The target is ribose-5-phosphate isomerase from Rhabditida.

Target sequence: MATRVTLEGAKRAAAFAAGERHVFSGCRLGVGSGSTAKYLVEFLEDRIKTGKLKDIVCVPTSFLTRKWLLDAGISVTNLEQNPELDVCIDGADEVDVNLNLIKGWWPL

Starting nanobody binder, numbered sequentially like the target: DVQLVESGGGLVNPGGSLRLSCAASGRTFSKRNMGWFRQAPGKEREFVVAINFRGYTEDAVSLEGRFTISRDNAKNTVYLQINSLRPEDTAVYYCASVPGPGPTHLDEAETFDYWGQGTLVTVSS

A model of the two together, with the target as the first chain:
Amino acid sequence: MATRVTLEGAKRAAAFAAGERHVFSGCRLGVGSGSTAKYLVEFLEDRIKTGKLKDIVCVPTSFLTRKWLLDAGISVTNLEQNPELDVCIDGADEVDVNLNLIKGWWPL
Amino acid sequence: DVQLVESGGGLVNPGGSLRLSCAASGRTFSKRNMGWFRQAPGKEREFVVAINFRGYTEDAVSLEGRFTISRDNAKNTVYLQINSLRPEDTAVYYCASVPGPGPTHLDEAETFDYWGQGTLVTVSS
């Protein structure tokens, strides 16, 4: 299976599942890059708008991810202000919990 | 293992208030999400309120904010404050627990791994 539509649908479903499983109100969330991050931001925007998630603060890995978060009205911070993340979602299958991450590797 | 014991149920008059307690045993209470559910005779168990380990709460919209959850991590206890009691609030009230940090939503009974035996609240009609 190699159609663009099918692959994107799978990425969106995986990102939503990761969000449902790991993101909670009050979460300090690392958001990775790429098309999976786009769908995670869509998930966050929907759940925040409907009141199902509250007080989410995100640390993006790239300027593009940062732009998506800001465009969605989601609070953005950096590792200097929030050195301990609760969850980092960098791809649909890559979720890290209780991370004192990688401060030297995070570009923003 | 977590054991949960509810208390504070009883017979109350309409319009009154009641505070239920749920004492939790076991390690890591401060890292657990807690919830209250209720089951009226002949009905399915329904969500009332929940509080995550960071203190953020969710409540059933249909209950119009009459139910407030709080937690005291020093006492390993979660509370349910019920105000403006109505006869339809008559039910067995259950305390429930699930490890943090996730999941996103605490409004489904299937999410929780430990349950108390329940405490009966009867509102006279």

All structures and binding effects here are model predictions, and experiments might show otherwise.

## Design 1

Does the Phe53→Leu + Gly102→Lys + Thr104→Arg variant bind less well than the starting nanobody?

Prediction: Yes, less well. Originally, Phe53 in CDR2 rests against target Phe24. In CDR3, Gly102 grazes the target and Thr104 hydrogen-bonds to the backbone of target Gly19, Glu20 and Val23. The variant has no reliable pose; two long, charged side chains may crowd this close approach.

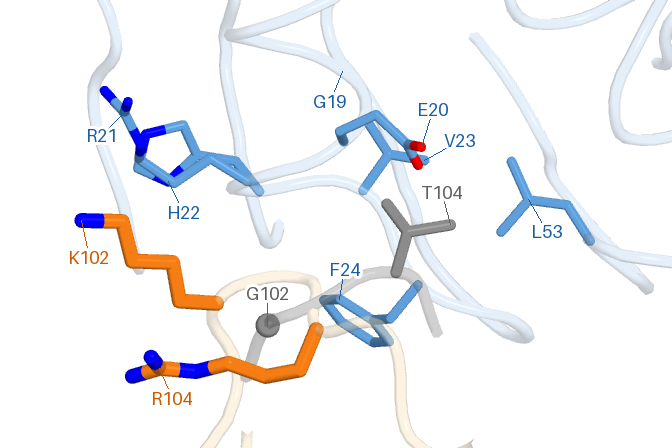
Thr104→Arg + Gly102→Lys overlaid on the earlier pose near target Glu20 and Phe24, with old side chains gray, new ones orange and target residues blue. Dashes in these pictures mark polar contacts in a single prediction; only those that persist from model to model count as bonds in the text.

## Design 2

Is the Asn52→Ser variant a stronger or weaker binder than the current lead, still the starting nanobody?

Prediction: Weaker. Asn52 in CDR2 hydrogen-bonds to the backbone of target Ser25. With serine, the binder's placement becomes uncertain, perhaps because the shorter side chain cannot reach that backbone.

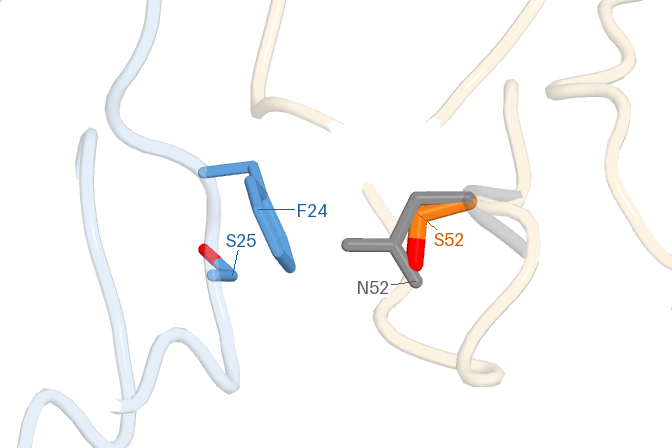
Asn52→Ser overlaid on the earlier pose, beside target Phe24 and Ser25.

## Design 3

Does Asn52→His + Pro103→Arg strengthen the binder's hold on the target?

Prediction: No, binding gets weaker, and no clear pose emerges. Histidine's ring may fit the bond to target Ser25 poorly. Alternatively, the new CDR3 arginine may be repelled by target Arg21, which Pro103 only brushes.

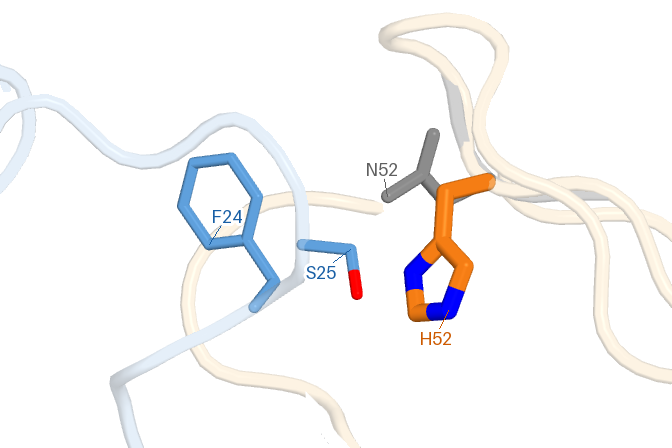
Asn52→His overlaid on the earlier pose, beside target Phe24 and Ser25.

## Design 4

Would Gly102→Asn + Thr104→Ser leave the binder binding any differently from the current lead?

Prediction: No, essentially no differently. Neither new residue touches the target consistently, so Thr104's backbone hydrogen bonds are lost at no apparent cost, which the contacts do not explain. The pair is not kept.

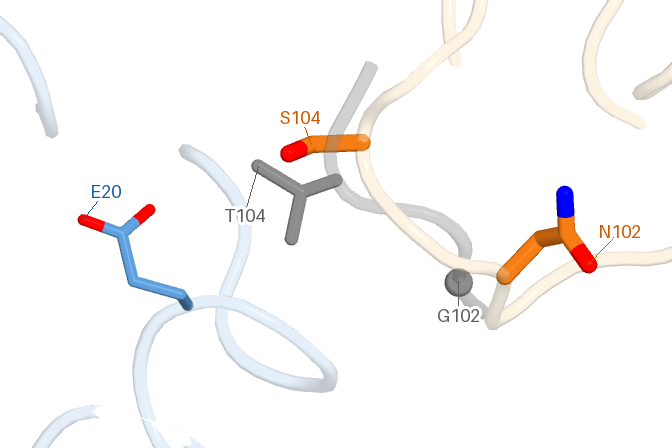
Thr104→Ser + Gly102→Asn near target Glu20, with the old binder overlaid on the new pose.

## Design 5

Does the Glu58→Asp + Thr111→Tyr variant bind less well than the current lead?

Prediction: No, it binds better. Neither position 58 in CDR2 nor 111 in CDR3 contacts the target steadily, before or after. Binder Arg54 does gain packing against target Phe24, so the benefit may be indirect. Both replacements enter the new lead.

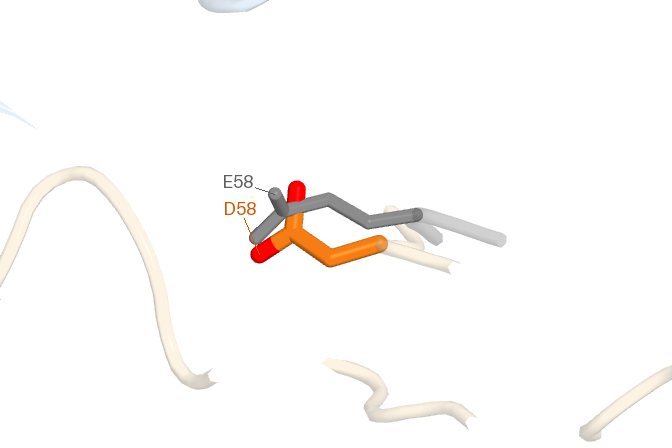
Glu58→Asp, with no target residue close enough to draw.

## Design 6

Is the Phe53→Ser + Arg54→Gly + Tyr56→Arg variant stronger or weaker than the current lead?

Prediction: Much weaker, with no dependable pose. In the lead, Phe53 and Arg54 cover target Phe24, Arg54 forms a salt bridge with target Asp86, and Tyr56 hydrogen-bonds to target Asp55. Stripping so much packing and charge pairing from CDR2 probably explains the drop.

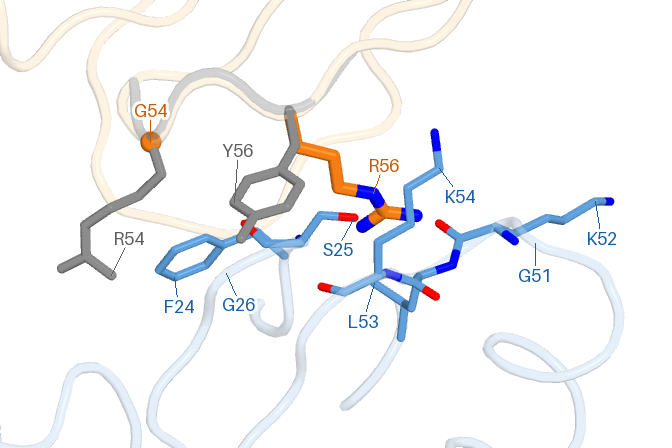
Tyr56→Arg + Arg54→Gly overlaid on the earlier pose, near target Phe24, Gly26 and Lys54.

## Design 7

Does Gly102→Arg + His105→Gly tighten the binder's grip?

Prediction: No, binding gets far weaker, and the pose is unresolved. Glycine removes the CDR3 ring that leans on target Lys52, while arginine adds bulk and positive charge near target Arg21. Either could be responsible.

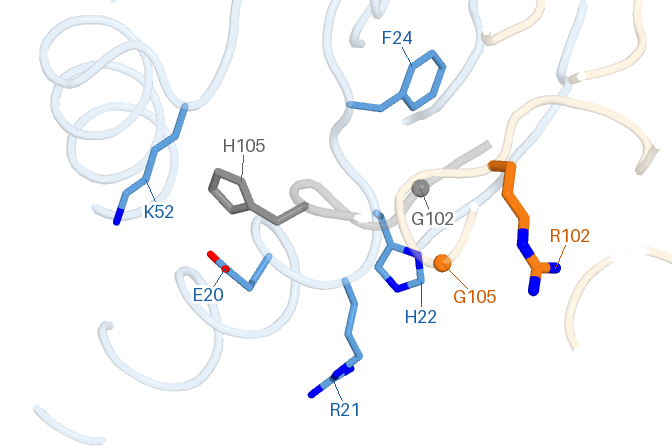
Gly102→Arg + His105→Gly near target Arg21, His22 and Lys52.

## Design 8

Would Arg54→Asn + Tyr56→Phe + Pro101→Ser change how well the binder binds?

Prediction: Yes, it binds far more weakly, with no settled pose. Asparagine lacks the charge that pairs with target Asp86, and phenylalanine lacks the hydroxyl for bonding to target Asp55. Serine also displaces a CDR3 proline that sits against target Phe24. The three effects cannot be separated here.

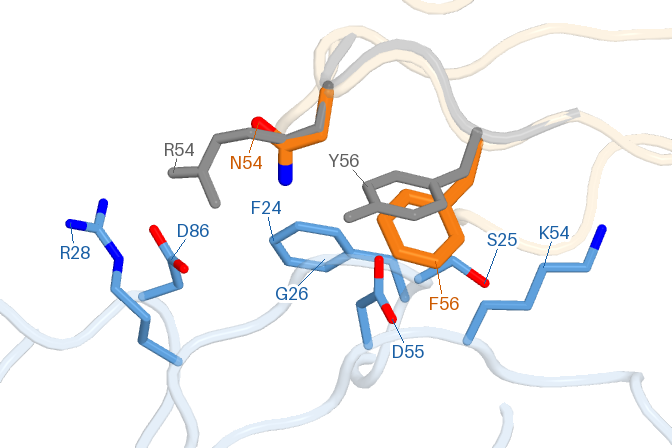
Arg54→Asn + Tyr56→Phe overlaid on the earlier pose, near target Asp55 and Asp86.

## Design 9

Does the Phe112→Tyr variant bind less well than the current lead?

Prediction: No, about as well. Neither ring at this CDR3 position makes lasting target contact. A salt bridge appears between binder Asp107 and target Lys52 without evident benefit, and the lead keeps Phe112.

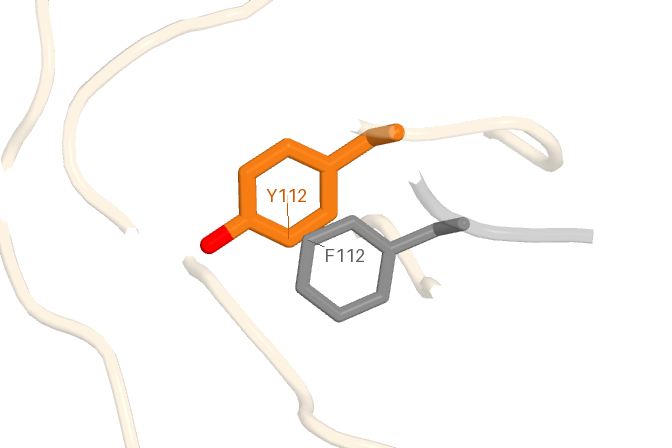
Phe112→Tyr, with no target residue near enough to show.

## Design 10

Is the variant with Arg54→Asn alone stronger or weaker than the current lead?

Prediction: Much weaker, and its placement is uncertain. Arg54 packs against target Phe24, hydrogen-bonds to the backbone of target Gly26 and pairs with target Asp86. Short, neutral asparagine probably lacks the reach and charge needed. This replacement could by itself account for design 8.

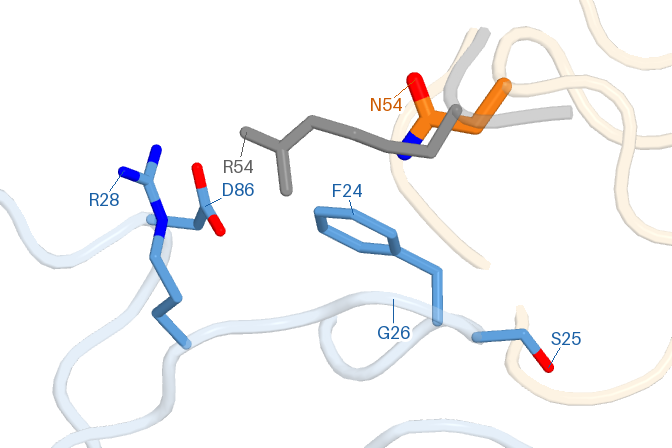
Arg54→Asn near target Phe24, Gly26, Arg28 and Asp86.

## Design 11

Does Pro101→Gly + His105→Arg strengthen the hold on the target?

Prediction: No, binding gets much weaker, leaving no trustworthy pose. The lead has Pro101 against target Phe24 and His105 against target Lys52. Arginine might repel that lysine, although the pairing leaves the cause open.

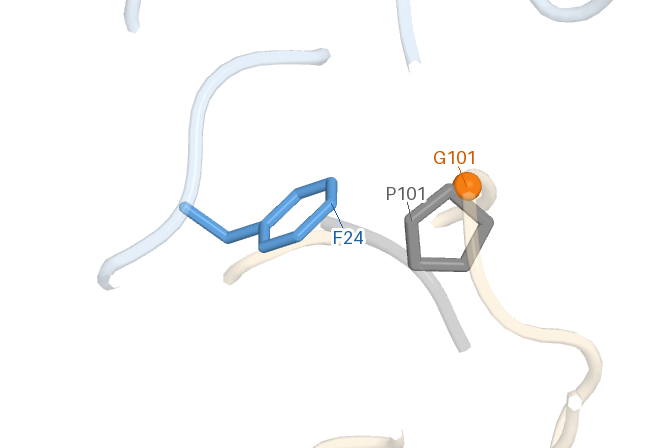
Pro101→Gly beside target Phe24.

## Design 12

Would Phe53→Ile + Arg54→Lys + Pro101→Gly make the binder bind any differently?

Prediction: Yes, more strongly. Ile53 and Lys54 both still pack against target Phe24. Binder Lys54 keeps the salt bridge to target Asp86 and trades the hydrogen bond to target Gly26 for packing, while Gly101 only skims target His22 and Phe24.

All three pass into the new lead, with none individually credited. Since glycine is tolerated here, His105→Arg becomes the likelier culprit in design 11.

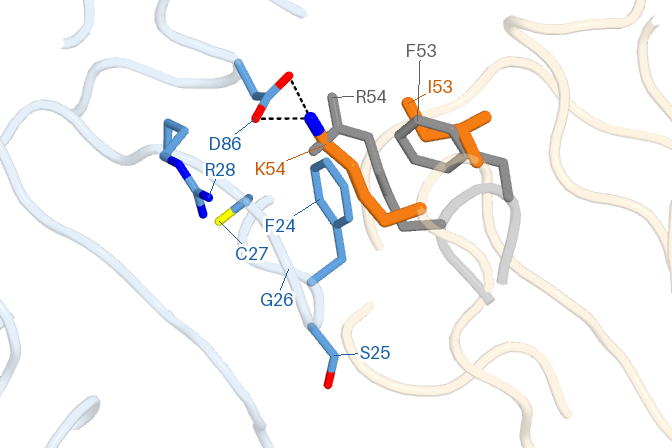
Arg54→Lys + Phe53→Ile near target Phe24, Gly26 and Asp86.

## Design 13

Does the Gly101→Leu variant bind less well than the current lead?

Prediction: Yes, far less well. Leucine packs against target Phe24, which glycine only skims, but binder Ile53 loses its contact with that ring. The two side chains seem to compete for the same space.

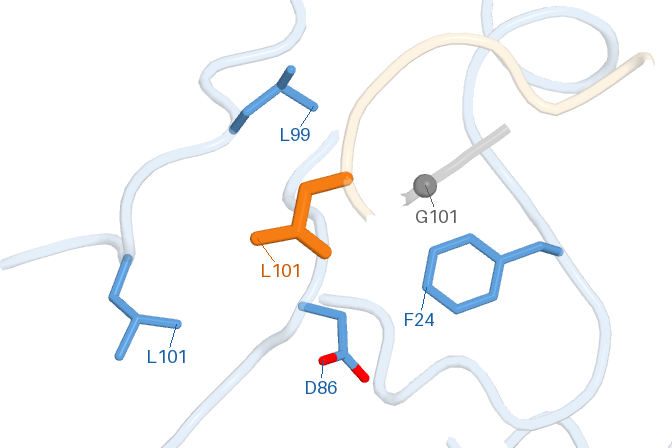
Gly101→Leu near target Phe24 and Asp86.

## Design 14

Is the Asn33→Ser variant stronger or weaker than the current lead?

Prediction: Stronger, and it becomes the lead. Neither residue at this CDR1 position holds a target contact, and binder Thr104 even loses a hydrogen bond to the backbone of target Glu20. The contacts do not account for the gain.

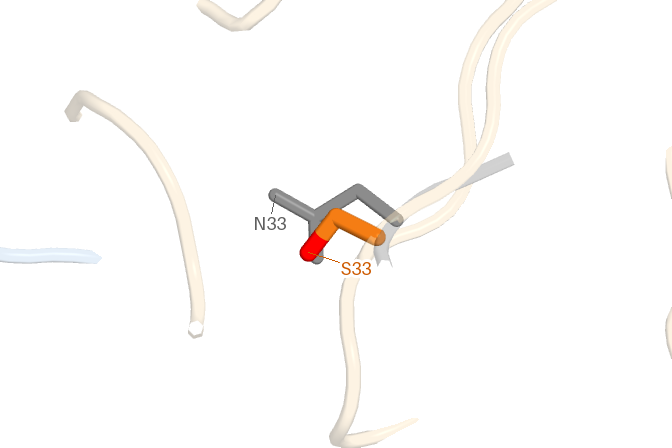
Asn33→Ser, with no target residue within drawing range.

## Design 15

Does Gly101→Phe strengthen the binder's hold?

Prediction: No, binding gets far weaker. Glycine lightly touches target Phe24, whereas phenylalanine yields no convincing pose. Together with the leucine result, this suggests room for glycine or compact proline, but little more.

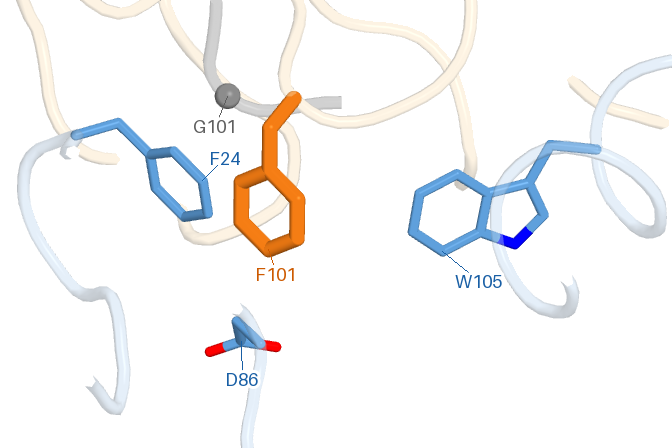
Gly101→Phe near target Phe24, Asp86 and Trp105.

## Design 16

Would Gly102→Tyr + Pro103→Leu leave binding any different from the current lead's?

Prediction: Yes, much weaker, with the pose in doubt. Gly102 lies lightly along target Arg21 through Phe24, and Pro103 now rests on target Arg21. Tyrosine may be too bulky, or losing proline's rigidity may disturb the loop.

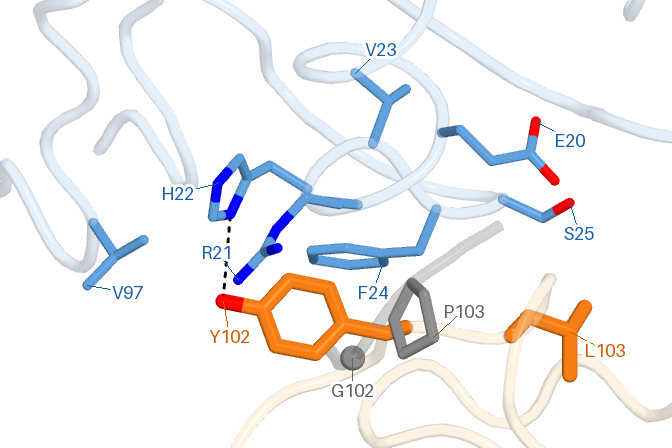
Gly102→Tyr + Pro103→Leu near target Arg21, His22 and Phe24.

## Design 17

Does the Tyr56→Gly variant bind less well than the current lead?

Prediction: Yes, far less well, and no firm pose remains. Tyr56 lies across target Ser25, Gly26, Lys54 and Asp55, hydrogen-bonding to the last. Glycine supplies neither ring nor hydroxyl, suggesting that this side chain anchors CDR2.

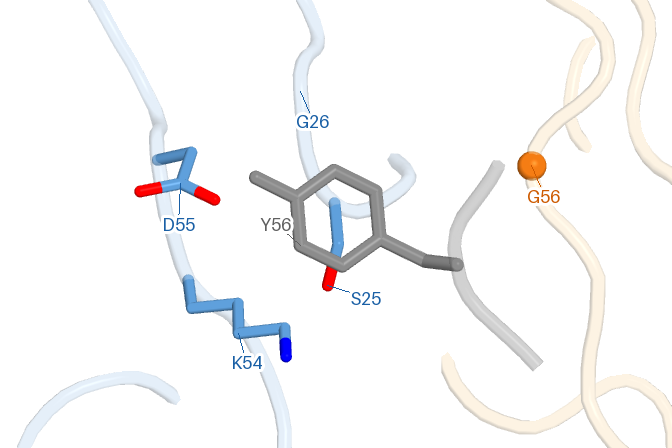
Tyr56→Gly beside target Ser25, Gly26, Lys54 and Asp55.

## What this target wants

The best overall is design 14, carrying Asn33→Ser + Phe53→Ile + Arg54→Lys + Glu58→Asp + Pro101→Gly + Thr111→Tyr. It is predicted to bind far better than the start, with moderate confidence in the modelled interface.

Final sequence: DVQLVESGGGLVNPGGSLRLSCAASGRTFSKRSMGWFRQAPGKEREFVVAINIKGYTDDAVSLEGRFTISRDNAKNTVYLQINSLRPEDTAVYYCASVPGGGPTHLDEAEYFDYWGQGTLVTVSS

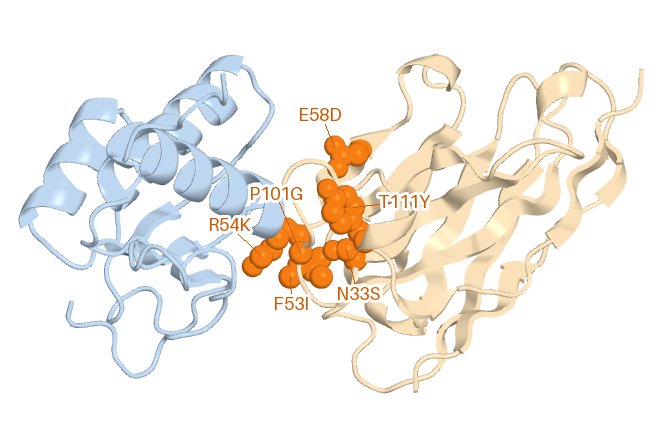
The final complex, with the target pale blue, the binder pale orange and side chains differing from the start as orange spheres.

The predictions favor a CDR2 fitted to the target's Phe24–Gly26 loop. That means asparagine at binder position 52 to bond with the backbone, and a hydrophobic residue at 53 against target Phe24. Position 54 needs a long, positive side chain for target Asp86, despite target Arg28 nearby, and 56 needs tyrosine reaching target Asp55.

In CDR3, they favor compact residues at 101 and 102, with Pro103 against target Arg21 and His105 against target Lys52, though 102, 103 and 105 change only in combinations. Thr104 bonds to the target backbone around Gly19 and Val23 but appears replaceable by serine. Ser33 and the Asp58 and Tyr111 pair are worth keeping for unclear reasons, although Tyr111 does reach target Arg21 in the final model.

The predictions argue against shortening binder residues 52, 54 or 56 and against bulk at 101. More tentatively, they disfavor arginine or lysine at binder positions 102 to 105, near the target's positive Arg21 and Lys52.